# An antibody Fv against a bacterial DUF2249 domain-containing protein

The starting design is an antibody Fv that sits across a mostly helical face of its target, a bacterial DUF2249 domain-containing protein. The structures and binding effects described here are model predictions, and experiments might show something different.

Target sequence: MSDTEQVLDVRNEPPFRRHELIFRTYQALQPGEGFLLVNDHDPKPLYYQFSAEHAGEFTWDYVETGPDVWRVRIGRTAP

Starting design: VH: EVQLQQSGAELVRPGASVKLSCTASGFTVSSSYSHWVKQRPEQGLEWIGRIYNLFGTTRYAPKFQDKATITADTSSNTAYLQLSSLTSEDTAVYYCTRDGLFDEKPEFYWGQGTTLTVSS VL: DIQMTQTTSSLSASLGDRVTISCRASQDIKDVLNWYQQKPDGTVKLLIYYADNLDSGVPSRFSGSGSGTDYSLTISNLEQEDIATYFCQQLKGGVHTFGGGTKVEIK

In silico complex, binder last:
């Protein structure tokens, strides 16, 4: 049941706030939970940082791939 | 300008503990990571572990899990490496590094290194 | 742990030469690899992040390439200030391992 998936839309946030908002949201997830990140460009640098710092702990699924709107489902791995 | 300033050289005896520090200036991204790296001439660079500065969550290389403790103090923008039960194998230069995303650009900074000498 | 191998531990080249330093991973690291320069005084700085992105302020004679398990750092026109040891580091695995380093000298 994921009818109430959390959405984090950072498109109107100043760039310096986006990273903290994303990681605060990620940190609050329970195992198996996720949120939908909405961004105005490919968040590939963020993917690299998750890969480097949270290997084996996160999931990453592109839902929409631009050109104007990018949606990525970011989650914590289930046990 | 971003700078990582590490604490001064240490000369300590075997069996003691030491706490090294690394203070960031000109860099205030709260969602950044502090890493520690050991360098010995014959062994190259070894990653010790890292801390997520905001929440204090850590990850260690298995080799260092019983040797090293990494902490951070966000109010002073400082990360620490504590090394316990020191032996001659702990004699090395220790670097701190800090990485994060600024304006969605990855940033990776290195401190100047701290020389630790463990001598009886 | 993912092992990183820099087969060449040292090399000598002339000013103006094109120098290529190789780094091989024990498994696919998906371009999550950085290159660093360590000067003789111990100062370390980032050159290339995530395989092929040139860091700000790094001279354009430096470039990174490769994918999968095989990566390279190239200096297109070797200069005196490039005397240093060059390290790769993979960040894909939970333990961020380094290559053994390649020392570059100018003859």
């Amino acid at each position: 049941m994921s009818d109430t998936e959390q959405v984090l839309d950072v498109r109107n946030e100043p760039p310096f706030r986006r990273h903290e908002l994303i990681f605060r949201t990620y940190q609050a997830l329970q195992p198996g939970e996720g949120f939908l990140l909405v961004n105005d460009h490919d968040p590939k640098p963020l993917y690299y940082q998750f890969s480097a710092e949270h290997a084996g702990e996160f999931t990453w699924d592109y839902v929409e791939t631009g050109p104007d709107v990018w949606r990525v489902r970011i989650g914590r791995t289930a046990p | 300008e971003v700078q990582l300033q590490q604490s001064g050289a240490e000369l300590v005896r075997p069996g003691a503990s030491v706490k090294l520090s690394c203070t960031a200036s000109g860099f205030t991204v709260s969602s950044s990571y502090s890493h520690w790296v050991k360098q010995r001439p014959e062994q190259g660079l070894e990653w010790i572990g890292r801390i997520y500065n905001l929440f204090g969550t850590t990850r260690y290389a298995p080799k260092f899990q019983d040797k090293a403790t990494i902490t951070a103090d966000t109010s002073s923008n400082t990360a620490y490496l504590q090394l316990s039960s020191l032996t001659s194998e702990d004699t090395a230069v220790y670097y701190c590094t800090r990485d994060g995303l600024f304006d969605e650009k990855p940033e990776f900074y290195w401190g100047q290194g701290t020389t630790l000498t463990v001598s009886s | 742990d993912i092992q990183m191998t820099q087969t060449t531990s040292s090399l000598s080249a002339s000013l103006g030469d094109r120098v290529t330093i190789s780094c091989r991973a024990s498994q696919d690291i998906k371009d999550v690899l950085n290159w660093y320069q360590q000067k003789p005084d111990g100062t370390v700085k980032l050159l290339i992040y995530y395989a092929d992105n040139l860091d700000s302020g790094v001279p354009s004679r430096f470039s990174g390439s490769g994918s999968g398990t095989d990566y390279s750092l190239t200096i297109s026109n070797l200069e005196q200030e490039d005397i240093a040891t060059y390290f790769c580091q993979q960040l894909k695995g939970g333990v961020h391992t380094f290559g053994g380093g390649t020392k570059v000298e100018i003859k």

Binder residues carry H: for the heavy chain or L: for the light chain, and target residues have no prefix. Numbering is sequential along each chain and follows no antibody scheme.

H:Y33 lies against Q49, E53 and H54, while H:H35, H:R50 and H:D99 gather around E53. CDR-H1 and CDR-H2 also reach the helix bearing H19, E20, F23 and Q27, and CDR-H3 extends toward P15, H41 and P45. The light chain covers Y48 and A52.

## The loops around F23, Y48 and E53

What happens when H:Y52I/L:K30W/L:Y50L changes CDR-H2, CDR-L1 and CDR-L2 together?

The variant is predicted to bind worse, so the starting design remains the current lead. H:Y52 rests on F23 and L:Y50 on Y48, which L:K30 only grazes. The mutations swap both tyrosines for aliphatic side chains and the lysine for a bulky ring. The variant cannot be placed reliably on the target, so its contacts offer no explanation.

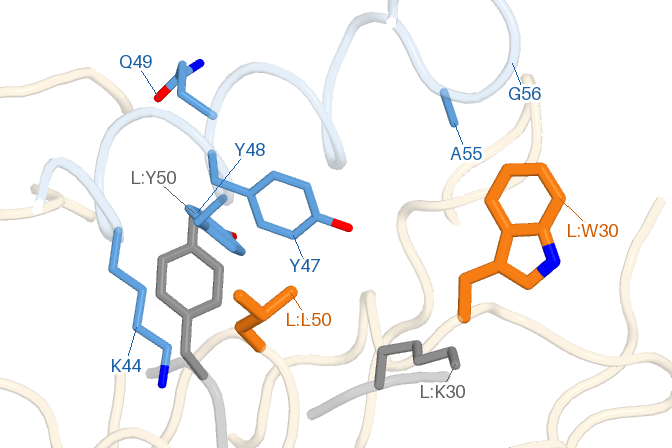
L:Y50L and L:K30W near K44, Y47, Y48 and Q49, with old side chains in gray, new ones in orange and target residues in blue. Dashes in these pictures mark polar contacts in a single prediction; the description keeps to bonds found in a majority of the models.

How does H:Y52H/H:D99N, in CDR-H2 and CDR-H3, fare?

It is predicted to bind better and becomes the current lead. H:D99 holds a negative charge close to that of E53, whereas the similarly sized, neutral asparagine sits lightly against Q49 and E53. H:H52 gives up the tyrosine's contact with F23, but H:F55 gains one there. Relief of charge repulsion is a plausible cause, although neither mutation is tested alone.

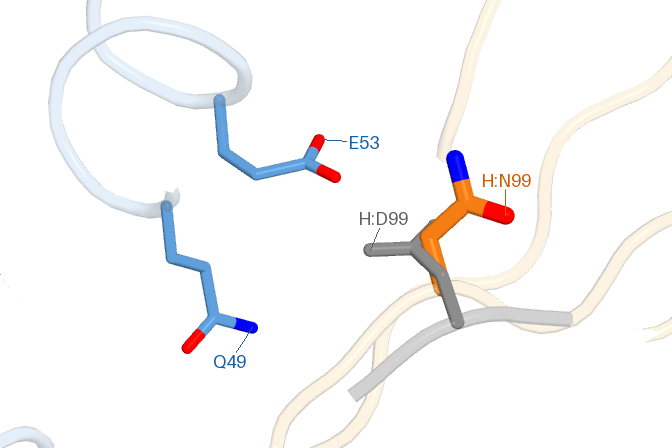
H:D99N beside target residues Q49 and E53.

What does H:Y33W/L:V32K/L:G94S do in CDR-H1, CDR-L1 and CDR-L3?

Predicted affinity is far lower, and the mutations are dropped. In the current lead, H:Y33 fits against Q49, E53 and H54 and hydrogen-bonds to H54, L:V32 meets Y48, and L:G94 brushes A55. No dependable structure emerges for the variant. A larger ring lacking the hydroxyl may fit badly, as may a charged lysine beside Y48, but their effects cannot be separated.

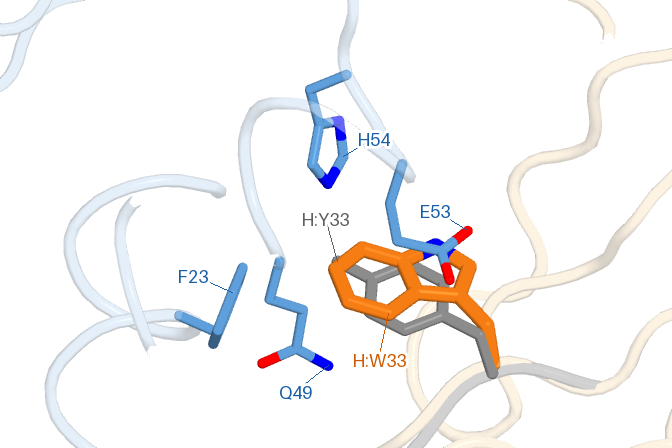
H:Y33W laid onto the earlier design's pose, with F23, Q49, E53 and H54.

## The stretch from H41 to H54

What follows from H:E104N alone, in CDR-H3?

The modelled interaction gets stronger, and the mutation is carried forward. In the current lead the glutamate simply leans on H41. Asparagine keeps that contact, hydrogen-bonds to H41 and also reaches P45, though H:L101 loses its contact with Q49. The shorter, neutral amide seems to fit this patch more closely.

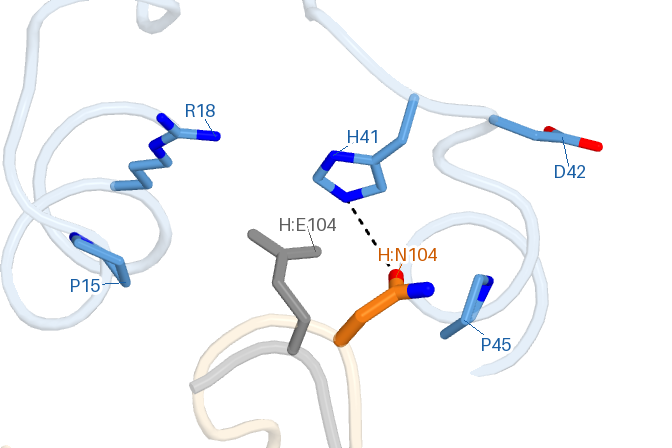
H:E104N among P15, R18, H41, D42 and P45.

How does the design respond to H:Y33W/H:F55L/L:H96Y, in CDR-H1, CDR-H2 and CDR-L3?

It is a far poorer predicted binder, and the current lead stands. Besides replacing H:Y33, this round shrinks H:F55, which covers F23, R24 and Q27, and enlarges L:H96, which touches A52 and hydrogen-bonds to its backbone. The new contacts are too uncertain to read. Both variants containing H:Y33W fare very badly, which casts suspicion on the tryptophan without isolating it.

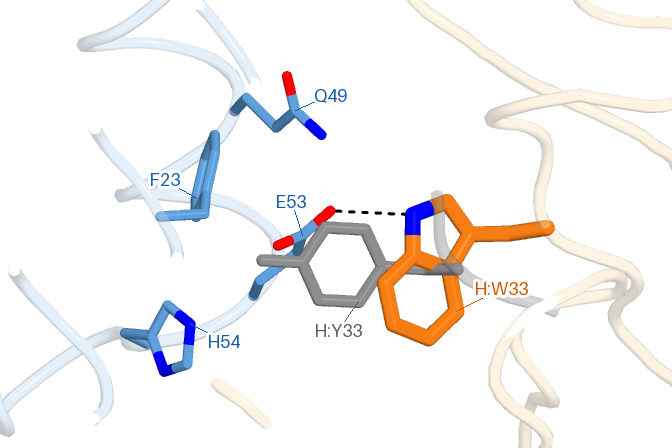
H:Y33W with target residues F23, Q49, E53 and H54.

What is the effect of L:Y50R, in CDR-L2?

The variant is predicted to bind far more weakly and is set aside. The tyrosine lies against Y48, while the arginine variant has no trustworthy placement. Since this is the only mutation, a long, positively charged side chain appears to be a poor partner for the aromatic surface here.

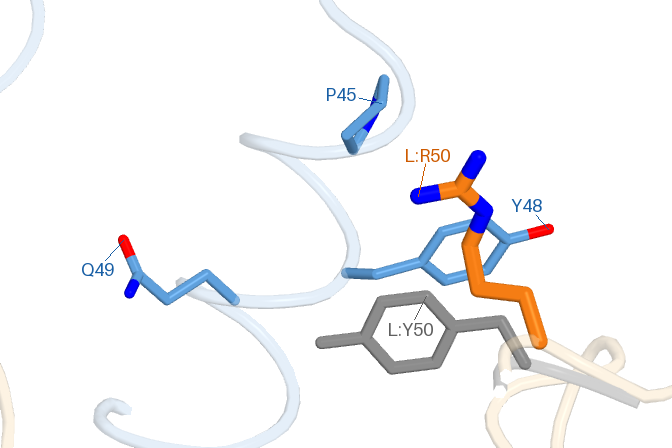
L:Y50R laid onto the earlier design's pose, near P45, Y48 and Q49.

And L:L91S, in CDR-L3?

Predicted affinity is lower, so leucine stays. Both side chains contact A52, but with serine the contact between H:P106 and P45 disappears. A small polar residue probably covers the methyl group of A52 less well than leucine does, and it may give less support to CDR-H3.

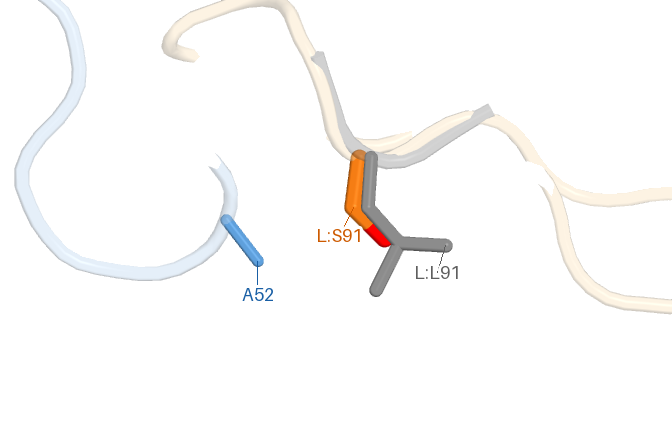
L:L91S next to target residue A52.

What comes of H:Y33V/H:D103E/H:N104Q, in CDR-H1 and CDR-H3?

The modelled interaction gets much weaker, and none of the mutations is kept. Valine lacks the ring and hydroxyl that H:Y33 presents to Q49, E53 and H54. The other two mutations each add a methylene group, lengthening H:D103 at P15 and H:N104 at H41 and P45. Lost coverage or crowding could be responsible, but there is no reliable structure to decide between them.

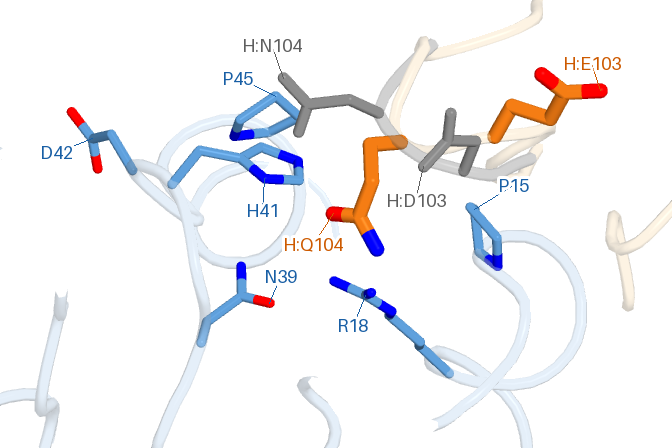
H:N104Q and H:D103E with P15, R18, H41, D42 and P45.

What does H:P106L change in CDR-H3?

This variant is predicted to bind more tightly and takes over as the current lead. Proline contacts P45, whereas leucine settles against Q49. Elsewhere, H:Y33 gains contact with F23, H:H35 with E53 and H:L54 with E20, while L:V32 eases away from Y48 and L:H96 from A52. The longer hydrophobic side chain, or a backbone freed from the proline ring, may let the whole interface seat better.

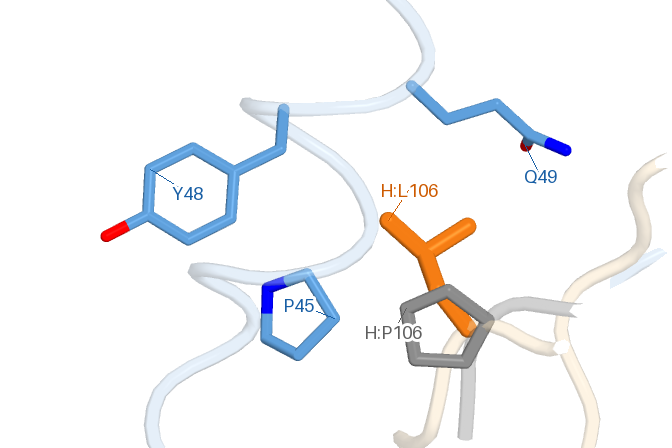
H:P106L beside P45, Y48 and Q49.

## The contacts at F23 and A55

How does H:H52F, in CDR-H2, compare with the current lead?

Predicted affinity is about the same, and histidine is retained. Phenylalanine makes fuller contact with F23, which histidine only skims, and H:L101 regains Q49. However, H:D103 loses P15, and H:R59 moves a hydrogen bond from the backbone of A55 to that of E53. These shifts may cancel, so an added aromatic contact need not bring a net gain.

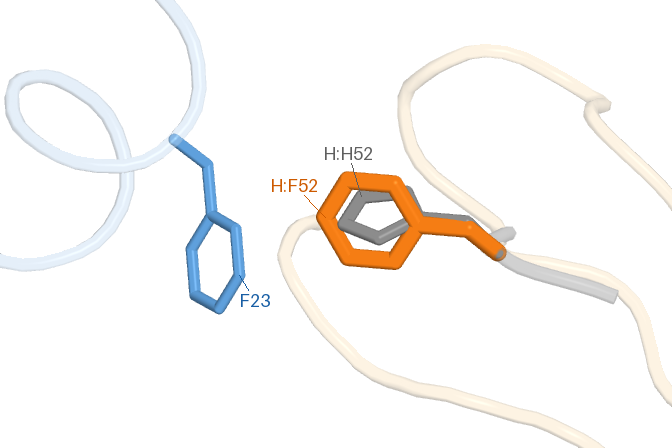
H:H52F next to target residue F23.

What about L:G93N, in CDR-L3?

It is predicted to bind about as well, and glycine stays. Either residue only brushes A55, and the variant loses some close contact between H:H35 and E53. The position seems too peripheral for the added amide to find a useful partner.

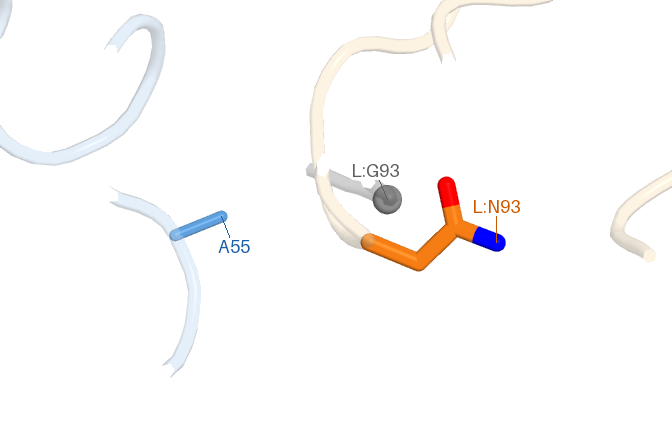
L:G93N next to target residue A55.

## CDR-H3 and the light chain around Y48

Where does H:G100Y/H:F102Y/L:Y50S, in CDR-H3 and CDR-L2, take the design?

The result is a better predicted binder, and all three mutations join the current lead. H:Y100 only grazes Q49, as the glycine does, while H:Y102 keeps F16 and adds P15. L:S50 stays against Y48 and gains a backbone hydrogen bond with it. H:S31 picks up a hydrogen bond to H19 and contact with E20, and H:H52 meets F23, while H:Y33 loses F23 and L:N53 loses Y48.

The small serine may let Y48 nestle closer to the light chain, but no single mutation can take the credit. The round does show that L:50 need not be aromatic.

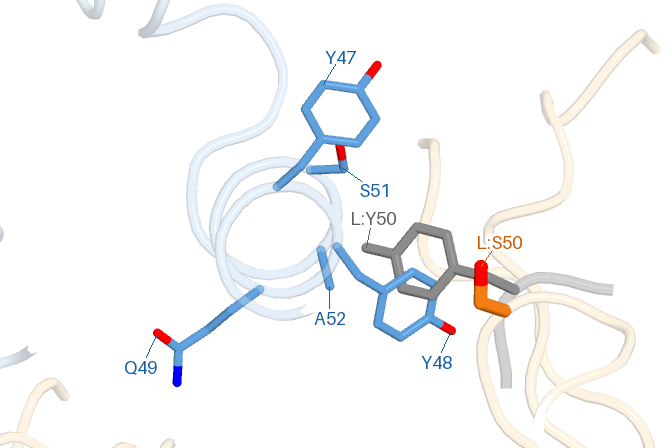
L:Y50S with Y47, Y48, Q49, S51 and A52.

What happens with L:V32Y/L:S50Y, which puts tyrosines in CDR-L1 and CDR-L2?

The pair is predicted to bind far worse and is not kept. L:V32 now touches Y48, S51 and A52, but tyrosine retains only S51. L:Y50 contacts Y47 and Y48, trading the backbone hydrogen bond with Y48 for a hydrogen bond to Y47. Across the interface, H:S30 and H:S31 lose their hydrogen bonds to E20 and H19, despite new heavy-chain contacts with F23 and Q49. The extra bulk may tilt the Fv.

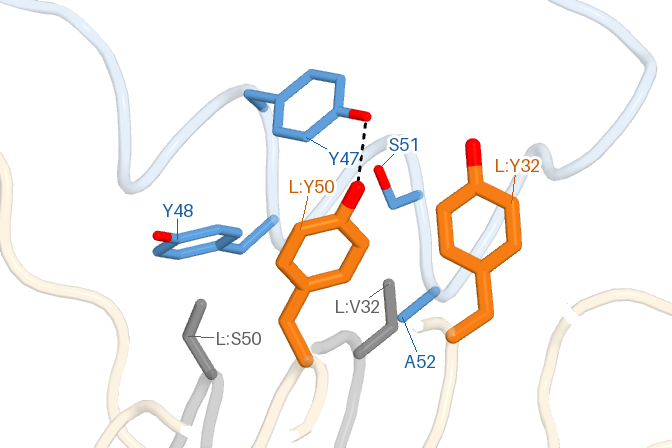
L:V32Y and L:S50Y beside Y47, Y48, S51 and A52.

How does H:L106W, in CDR-H3, turn out?

The modelled interaction is essentially unchanged, so leucine remains. In the current lead it spans P45, Y48 and Q49, whereas tryptophan concentrates on Y48. H:L101 gains contact with Q49 and L:H96 with A52, but H:S31 loses its hydrogen bond to H19 and H:L54 leaves E20. The large ring appears to be tolerated without adding anything overall.

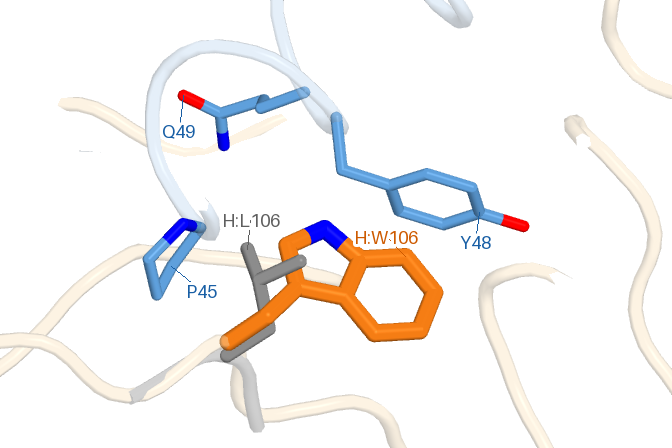
H:L106W beside P45, Y48 and Q49.

What does L:V32Y do by itself in CDR-L1?

Predicted affinity is far lower, and valine is kept. The tyrosine hydrogen-bonds to Y47 and touches S51 but gives up Y48 and A52. Once more, CDR-H1 gains contact with F23 while losing its hydrogen bonds to H19 and E20. This mutation alone is therefore enough for a large loss, probably because the ring is too big for the space that valine fills.

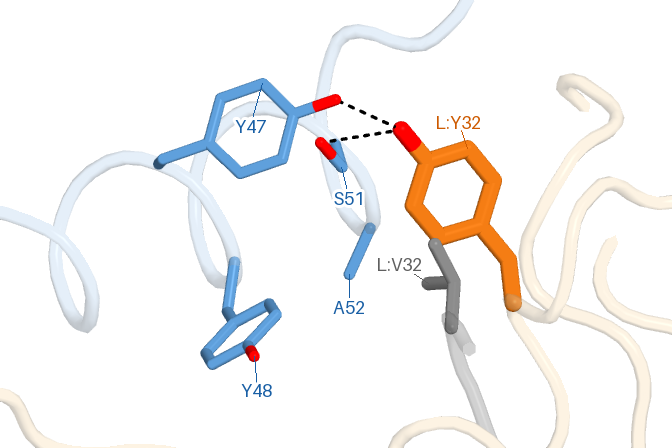
L:V32Y with Y47, Y48, S51 and A52.

## CDR-H2 beside Q27

What is the outcome of H:F55N/H:T57N, both in CDR-H2?

The variant is a comparable predicted binder, and the current lead is unchanged. H:F55 lies across F23, R24 and Q27, while asparagine only skims F23 and Q27. H:N57 loses the threonine's faint touch on Q27, and the hydrogen bonds from H:S30 and H:S31 to E20 and H19 go too. The contacts do not explain why this costs so little. They do suggest that losing those hydrogen bonds cannot alone account for the effect of L:V32Y.

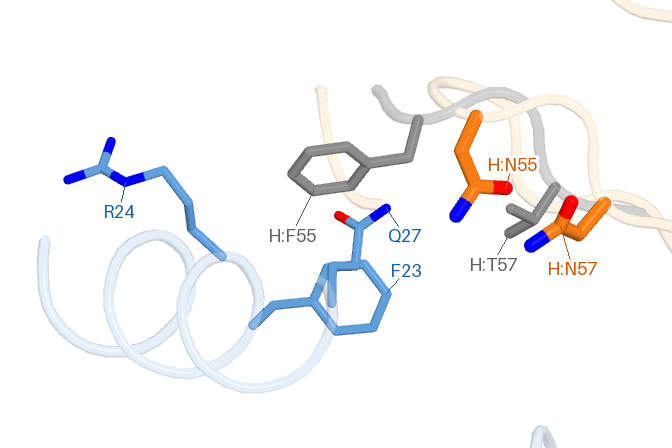
H:F55N and H:T57N near F23, R24 and Q27.

## The whole interface

The best design overall is the one from the H:G100Y/H:F102Y/L:Y50S round. It carries H:Y52H/H:D99N/H:G100Y/H:F102Y/H:E104N/H:P106L/L:Y50S and is predicted to bind far better than the starting design, with a confidently modelled interface.

Final design: VH: EVQLQQSGAELVRPGASVKLSCTASGFTVSSSYSHWVKQRPEQGLEWIGRIHNLFGTTRYAPKFQDKATITADTSSNTAYLQLSSLTSEDTAVYYCTRNYLYDNKLEFYWGQGTTLTVSS VL: DIQMTQTTSSLSASLGDRVTISCRASQDIKDVLNWYQQKPDGTVKLLIYSADNLDSGVPSRFSGSGSGTDYSLTISNLEQEDIATYFCQQLKGGVHTFGGGTKVEIK

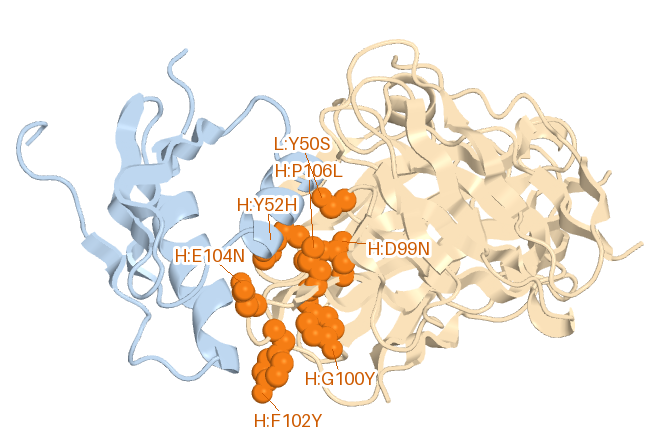
The final complex, with the target in pale blue, the binder in pale orange and side chains that differ from the start as orange spheres.

The predictions favor a binder centered on the target's stretch from P45 to H54. Around E53, they favor hydrogen-bond donors and positive charge: H:H35, the salt bridge from H:R50, and a neutral H:N99, which in the final design hydrogen-bonds to Q49 and E53. Tyrosine is the safest choice at H:33, although it is only ever replaced alongside other mutations.

In CDR-H3, single mutations support a short, neutral amide at H:104, beside H41, D42 and P45, and a sizeable hydrophobic residue at H:106, where leucine and tryptophan do about equally well. Around Y48 and A52, the predictions favor a compact valine at L:32 and leucine at L:91. Serine at L:50 works in the final combination, where L:L33, L:N34 and L:Y49 also engage Y48. The tested changes at H:55, H:57 and L:93, and the swap of histidine for phenylalanine at H:52, make little difference.

The predictions argue against tyrosine at L:32, arginine at L:50 and serine at L:91 and, less directly, against replacing H:Y33 or leaving an acidic side chain next to E53.